Engineer: The target is a glutaredoxin-like protein from Bilateria: MLLSQKLFVAGSLIRQHCTRTQLPVLTLFTKDPCPLCDEAKAELEPYKHRFELQEVDITLPENRVWFDRYRFDIPVFHLNGQFLMMHRVNSTLLEKHLSKAIEQ

The starting design is a 76-residue minibinder: SSSEEKVAAFKAMIADIKSMIDEIKAGKDISKEMVYSMIMAVKDEVRPAGLSEKDLEDLHRMLRELLEELQDLRAQ

The two are predicted to dock like this:
Amino acid sequence: MLLSQKLFVAGSLIRQHCTRTQLPVLTLFTKDPCPLCDEAKAELEPYKHRFELQEVDITLPENRVWFDRYRFDIPVFHLNGQFLMMHRVNSTLLEKHLSKAIEQ
Amino acid sequence: SSSEEKVAAFKAMIADIKSMIDEIKAGKDISKEMVYSMIMAVKDEVRPAGLSEKDLEDLHRMLRELLEELQDLRAQ
């Protein structure tokens, strides 16, 4: 009984620790060239340890839905798949949502 | 209708959305998510309207300004 309880508690703590350290995914919708996208990535440098950056090139054939939606708005950012901000980095909005994403 | 009539209609829709954003700033209880959806709906109508590239760029610039205002409200 005591050994089983210790293994159950240890397994639960390991899972909680792993999920707490998992970084949210920040998706940047971009193309080449995109000077505004380059500027936005530079502004993300202070935050790069708080997310995993995923870049989506909207000009690729498989991304036609994103091209149709965002071609006039890049850079566009989603956090964990949900729209966050566009046109530029908004540090107040980013900080607010990164704090929420880490807690969940 | 002519391209000029379509552009004028889109600009009127954009002006209506701008008014809703101004009402949010004044404290009216209007859903920011609903306003975002309205902006996206206008963008979806503008895209296939057969407008010139210049008119598309002008209208999207106006919609971009609305999205930036809404983004600032969401940050508060």

Where do they meet?

Analyst: Binder helix 2 faces target D68, R69, D73 and F83. Helix 3 runs from the target loop carrying R71 and F72, across strand residues L84 to M86 and loop residues H87 and R88, to the helix bearing T92, L93 and K96. All structures and outcomes here are computed, not measured in experiments.

Engineer: The best design so far is each round's parent. What affinity change is expected from the binder mutations R47F and L67V?

Analyst: None to speak of, so the parent stays. On helix 2, F47 still rests against target D68 but lacks arginine's hydrogen bond to its backbone. On helix 3, the smaller V67 still reaches target M86, and binder E57 gains contact with target F72.

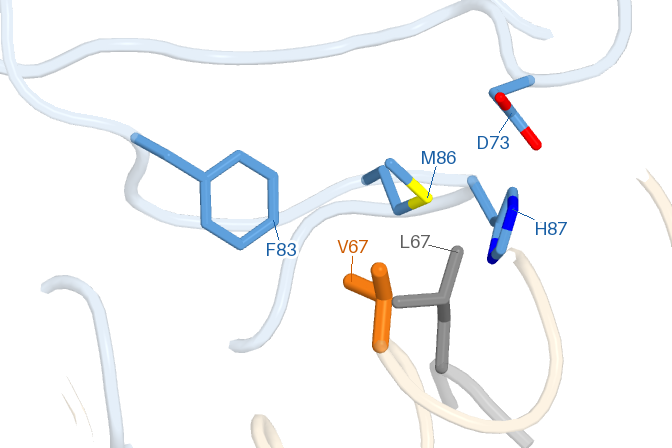
L67V near target D73, F83, M86 and H87, with the old side chain gray, the new one orange and target residues blue. Only one of the repeated predictions is pictured each time, with dashes for its possible hydrogen bonds; the text goes by what most predictions agree on, which may be fewer bonds.

Engineer: Would you keep or drop H60F with A75L?

Analyst: Drop it; predicted binding suffers. In the parent's helix 3, H60 lies against target F72, and A75 against target T92 and L93. Leucine may crowd a spot suited to alanine, but the variant has no reliable pose, and either mutation could be responsible.

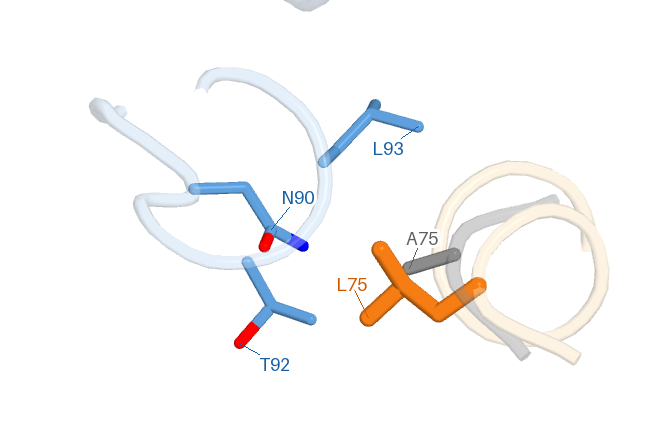
A75L beside target N90, T92 and L93.

Engineer: Is combining R47M, L56F and A75I bad news for binding?

Analyst: Yes, predicted binding falls. Methionine cannot donate arginine's hydrogen bond to target D68, and phenylalanine enlarges a helix 3 residue that only grazes target R71 and F72. Bulk at binder position 75 is again a suspect, though no dependable structure shows a clash.

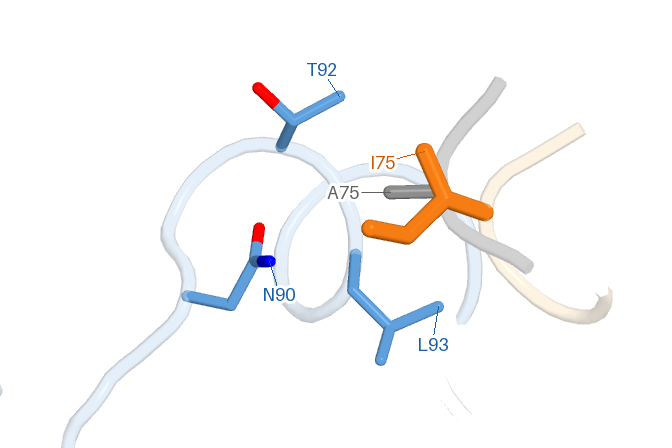
A75I beside target N90, T92 and L93.

Engineer: Does R47V alone cost us any binding?

Analyst: No, it brings a large predicted gain and becomes the parent. V47 touches target D68 without the backbone hydrogen bond. Binder M40, K43 and E57 gain packing against target Y70, R69 and F72, respectively, while binder E68 loses target H87 and binder R74 loses its bond to target L84. The compact side chain may let the helices settle differently.

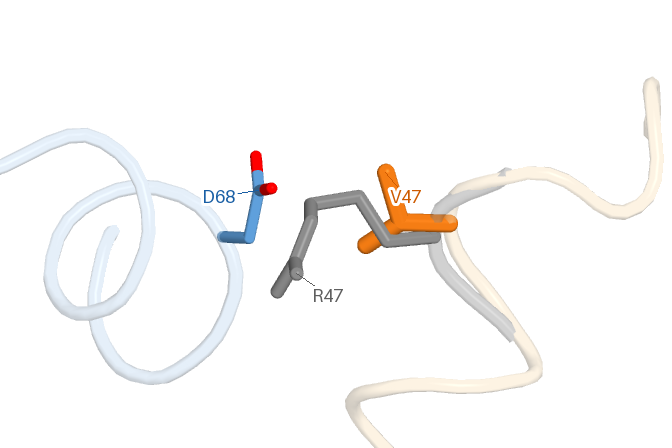
R47V beside target D68, with the old binder laid onto the new pose.

Engineer: How does the variant with L56H, R64P and R74L compare with this parent?

Analyst: It falls far short in predicted affinity. The parent's R64 forms a salt bridge with target D73, bonds to the backbone of target F72 and lies against target M86 and H87. Proline removes that side chain and probably distorts helix 3, though the pose is uncertain and the other mutations may contribute.

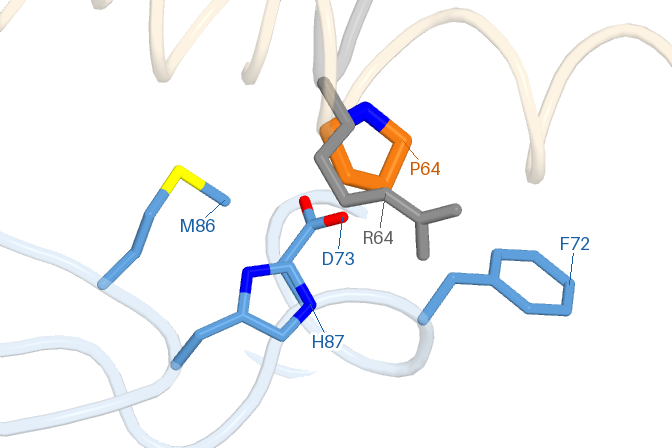
R64P laid onto the parent's pose, near target F72, D73, M86 and H87.

Engineer: What affinity change is expected from Y36R, V47N and R74M?

Analyst: A large decrease. On helix 2, R36 retains contact with target F83 but loses tyrosine's hydrogen bond to target Y70. N47 trades packing against target D68 for a backbone hydrogen bond, and binder M40 shifts from target R69 and Y70 to F83. M74 preserves the backbone bond to target K96, so the helix 2 changes seem likelier causes.

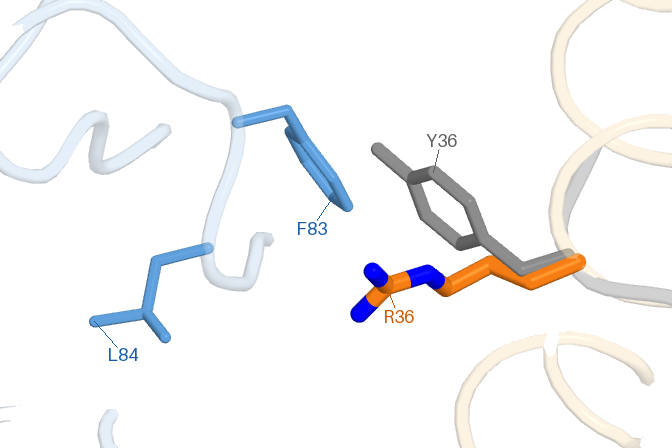
Y36R near target F83 and L84, with the old binder laid onto the new pose.

Engineer: Keep or drop L56E, Q71P and R74M together?

Analyst: Drop them; modelled binding suffers badly. The parent's Q71 contacts target F83 and M85 and bonds to the backbone of target M86. Proline cannot supply that bond and tends to break helices, a plausible explanation that remains untested without a trustworthy pose.

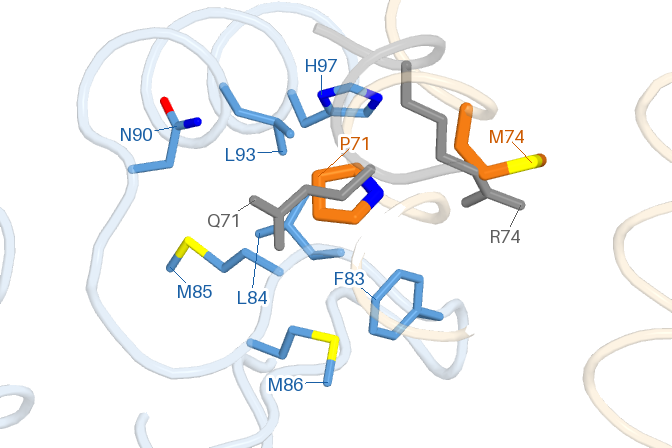
Q71P and R74M laid onto the parent's pose, near target F83 to M86, L93 and H97.

Engineer: Is V47I with L56P bad news?

Analyst: Yes, predicted binding is far worse, and the binder cannot be placed reliably. Isoleucine adds just one carbon beside target D68. Binder L56 hardly meets the target, but it lies within helix 3, so I suspect proline's effect on the backbone.

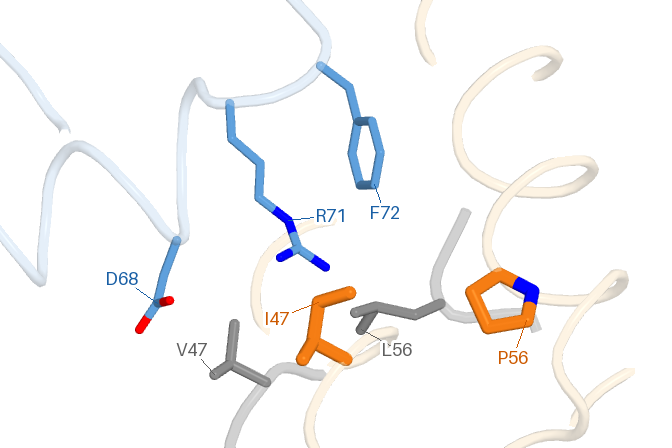
V47I and L56P with target D68, R71 and F72.

Engineer: Does Y36E cost us anything?

Analyst: Yes, much of the predicted binding is lost, and no convincing pose emerges. Binder Y36 offers a ring to target F83 and a hydrogen bond to target Y70. Glutamate is shorter and charged, and apparently cannot replace it in this parent.

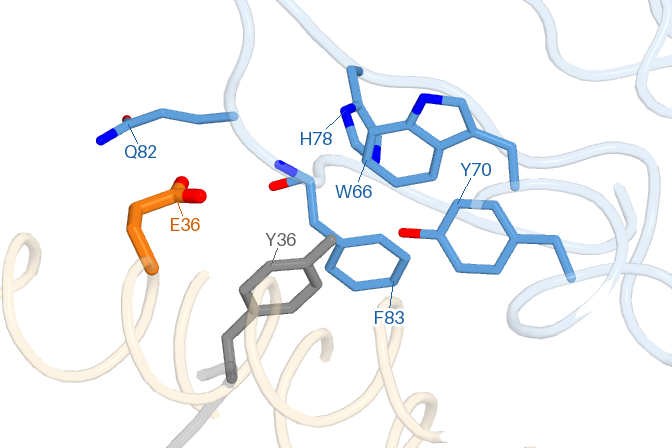
Y36E laid onto the parent's pose, near target W66, Y70 and F83.

Engineer: How does L56E with E57L compare with the parent?

Analyst: It outperforms it in predicted affinity, and both mutations carry forward. On helix 3, E56 only brushes target R71, while L57 lies against target F72 as glutamate did. Binder A75 loses target L93. An acid near arginine and a hydrocarbon against an aromatic ring could both help, but their effects are not separated.

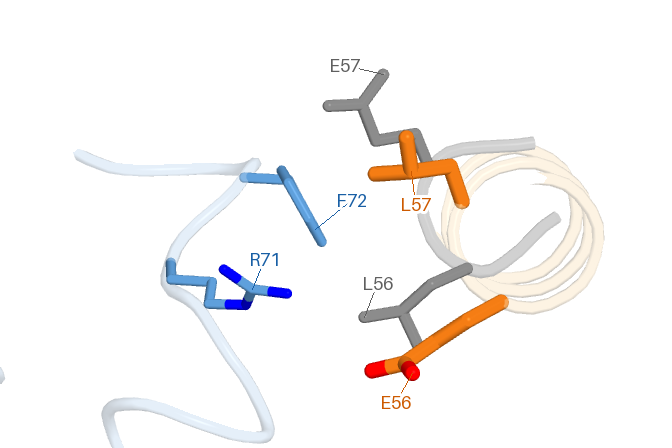
L56E and E57L beside target R71 and F72.

Engineer: What affinity change is expected from R64M and L67I?

Analyst: A large decrease, with no dependable pose. Methionine cannot reproduce arginine's salt bridge to target D73 or its bond to the target F72 backbone. Isoleucine also changes the shape offered to target F83 and M86. I suspect the lost polar contacts, since valine at binder position 67 is tolerated alongside R47F.

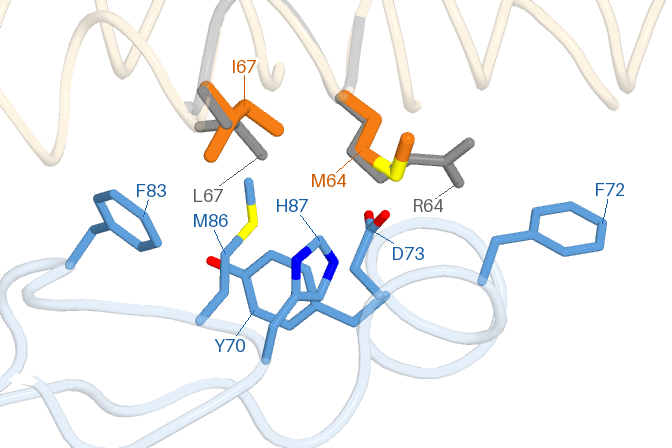
R64M and L67I laid onto the parent's pose, near target F72, D73, F83 and M86.

Engineer: Would you keep the combination of Y36F, E68N and Q71I?

Analyst: Drop it; predicted binding is much weaker. F36 and I71 both touch target F83, but the hydrogen bonds to target Y70 and the M86 backbone disappear. Binder R64 also loses its salt bridge to target D73. New bonds from binder N68 to target H87 and binder R74 to target L84 apparently do not compensate.

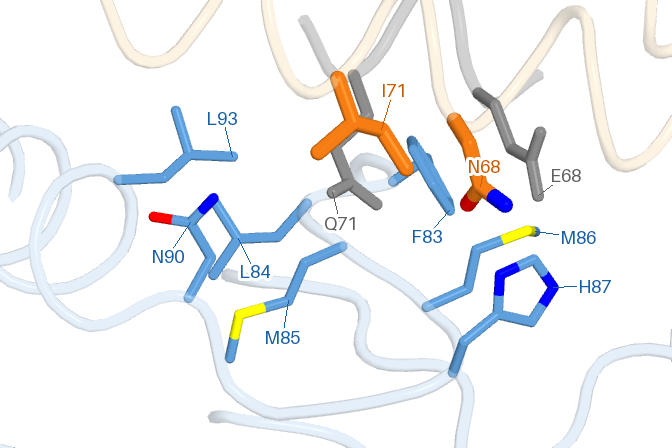
Q71I and E68N near target F83 to H87.

Engineer: Is L57I with E68Y bad news?

Analyst: No, it is good news for predicted binding, and this becomes the parent. I57 maintains contact with target F72. On helix 3, where E68 touched only target M86, Y68 also lies against target H87 and hydrogen-bonds to it. The ring and hydroxyl may explain the gain, although neither mutation is tested alone.

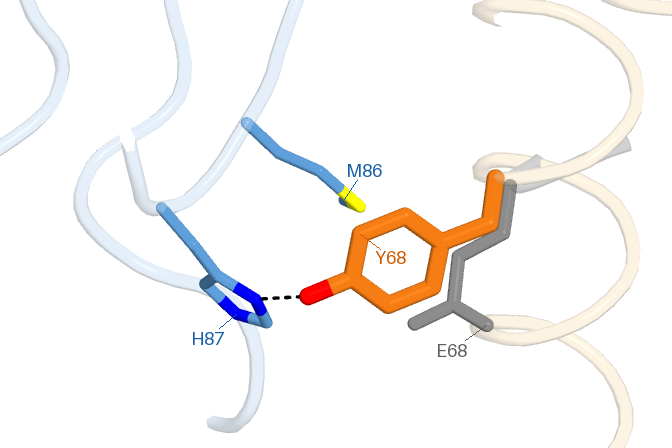
E68Y beside target M86 and H87.

Engineer: Do Y68L and Q71H cost us binding?

Analyst: Yes, the predicted loss is large. Leucine cannot hydrogen-bond to target H87, and histidine may not match glutamine's reach to the target M86 backbone or its fit among target F83, M85 and L93. With the pose unresolved, both explanations are inferences.

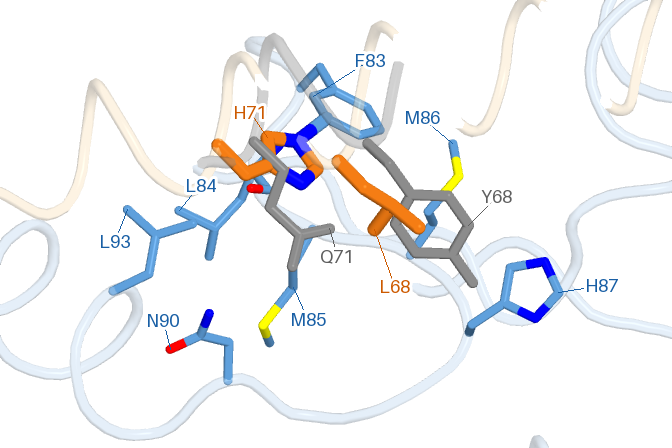
Q71H and Y68L near target F83 to H87 and L93.

Engineer: How does R74Y compare with the parent?

Analyst: It matches it closely in predicted affinity, so R74 stays. Near the end of helix 3, Y74 preserves the backbone bonds to target K96 and H97, adds packing against target Q82, F83 and H97, and hydrogen-bonds to that glutamine. The contacts do not explain why this brings no gain.

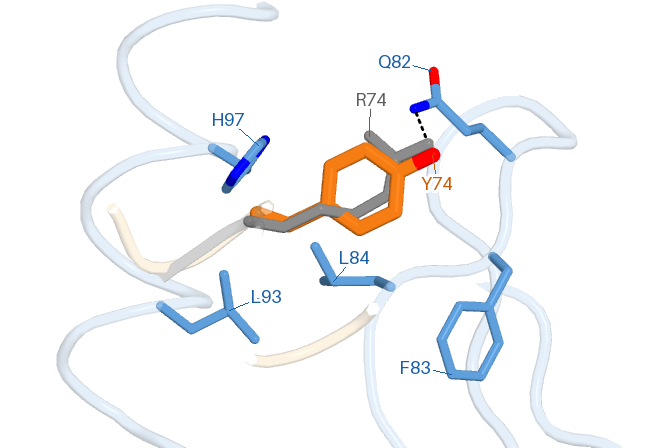
R74Y among target Q82, F83, L84, L93 and H97.

Engineer: What affinity change is expected from Y36E and Y68E?

Analyst: A large decrease, and the binder's placement is uncertain. One tyrosine serves target Y70 and F83, the other target M86 and H87. Replacing both with acids probably strips packing from both helices.

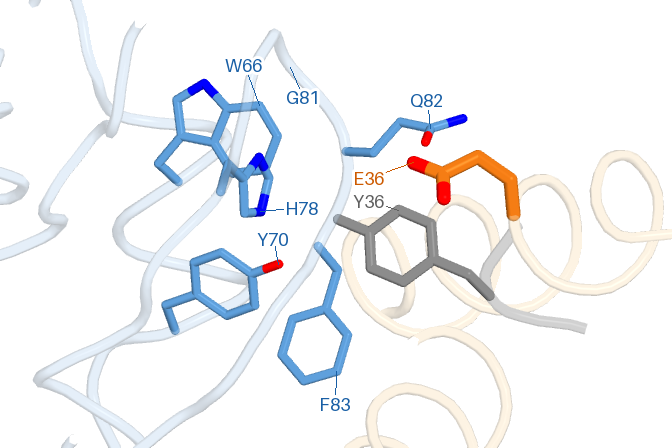
Y36E laid onto the parent's pose, near target Y70, H78 and F83.

Engineer: Keep or drop Y36E, I57E and R74E together?

Analyst: Keep them; predicted binding improves, making this the parent. E36 loses the bond to target Y70 and only skims target F83, but binder M40 moves onto that ring. E57 still meets target F72. E74 retains the backbone bond to target K96, contacts target L93 and hydrogen-bonds to target H97. Binder K43 gains target M86, and binder E53 forms a salt bridge with target R71. Since Y36E alone does badly in an earlier parent, its effect seems to depend on the surrounding sequence.

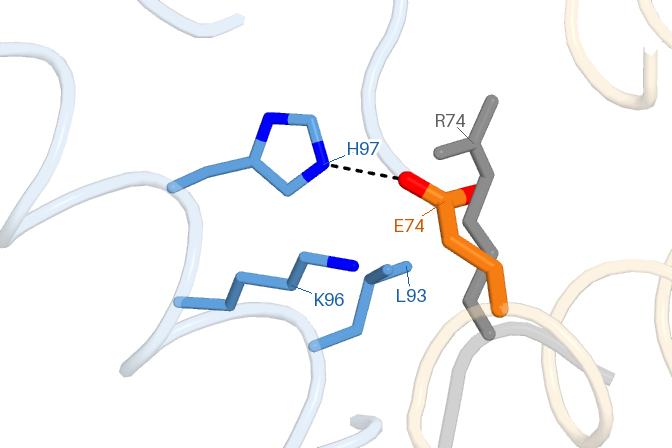
R74E near target L93, K96 and H97, with the old binder laid onto the new pose.

Engineer: Is V47K with R64Y bad news?

Analyst: Yes, computed binding drops sharply, leaving no credible pose. Lysine puts a long, charged chain back beside target D68, and tyrosine cannot replace arginine's salt bridge to target D73. Either could account for the loss.

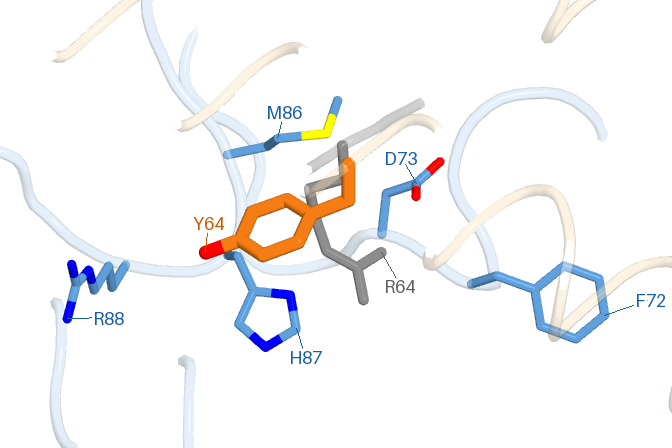
R64Y among target F72, D73, M86, H87 and R88.

Engineer: Do E36D and D44S cost us anything?

Analyst: Yes, a great deal of predicted binding, so the parent stays. D44 on helix 2 forms a salt bridge with target R69, which serine cannot make. Binder E36 has little target contact, so losing the bridge seems the likelier cause, though no reliable structure confirms it.

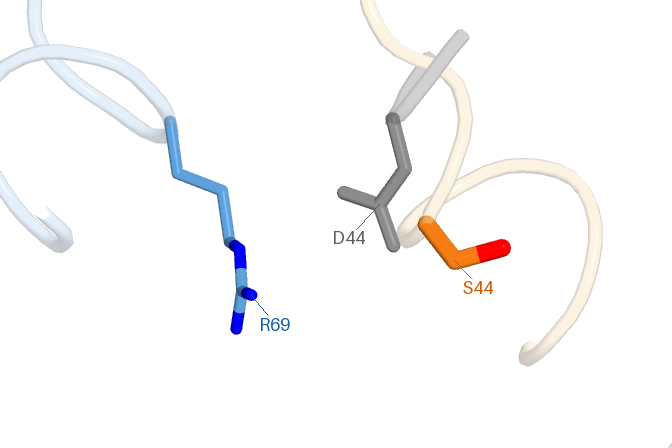
D44S laid onto the parent's pose, beside target R69.

Engineer: Which design is best overall?

Analyst: The one carrying Y36E, R47V, L56E, E68Y and R74E, with position 57 back at glutamate. It ranks far above the start in predicted binding, and its interface is confidently modelled: SSSEEKVAAFKAMIADIKSMIDEIKAGKDISKEMVESMIMAVKDEVVPAGLSEKDEEDLHRMLRELLYELQDLEAQ

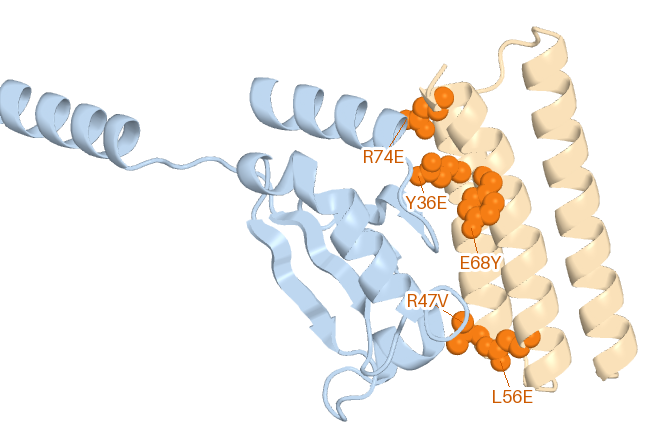
The final complex, target pale blue and binder pale orange, with side chains that differ from the start as orange spheres.

Engineer: What does this target want from a binder?

Analyst: The predictions favor complementary charges around a nonpolar center. Binder M40 and L67 cover target F83, with L67 also meeting target M86. Binder K43 and R64 pair with target D73, while binder acids meet the target's arginines: D44 with R69, E53 and E56 with R71, and D72 with R88. Binder E57 and H60 rest against target F72.

The clearest single preference is valine over arginine at binder position 47. Along helix 3, the predictions also favor an aromatic Y68, a Q71 able to bond to the target strand's backbone, and a small A75, though that evidence comes from combined mutations. Binder positions 57 and 74 accept varied side chains.

They argue against prolines in helix 3, replacing binder R64 or D44, and adding bulk at position 75. Giving up binder Y36 is favored only in a combination where M40 takes over target F83 and other contacts form as well.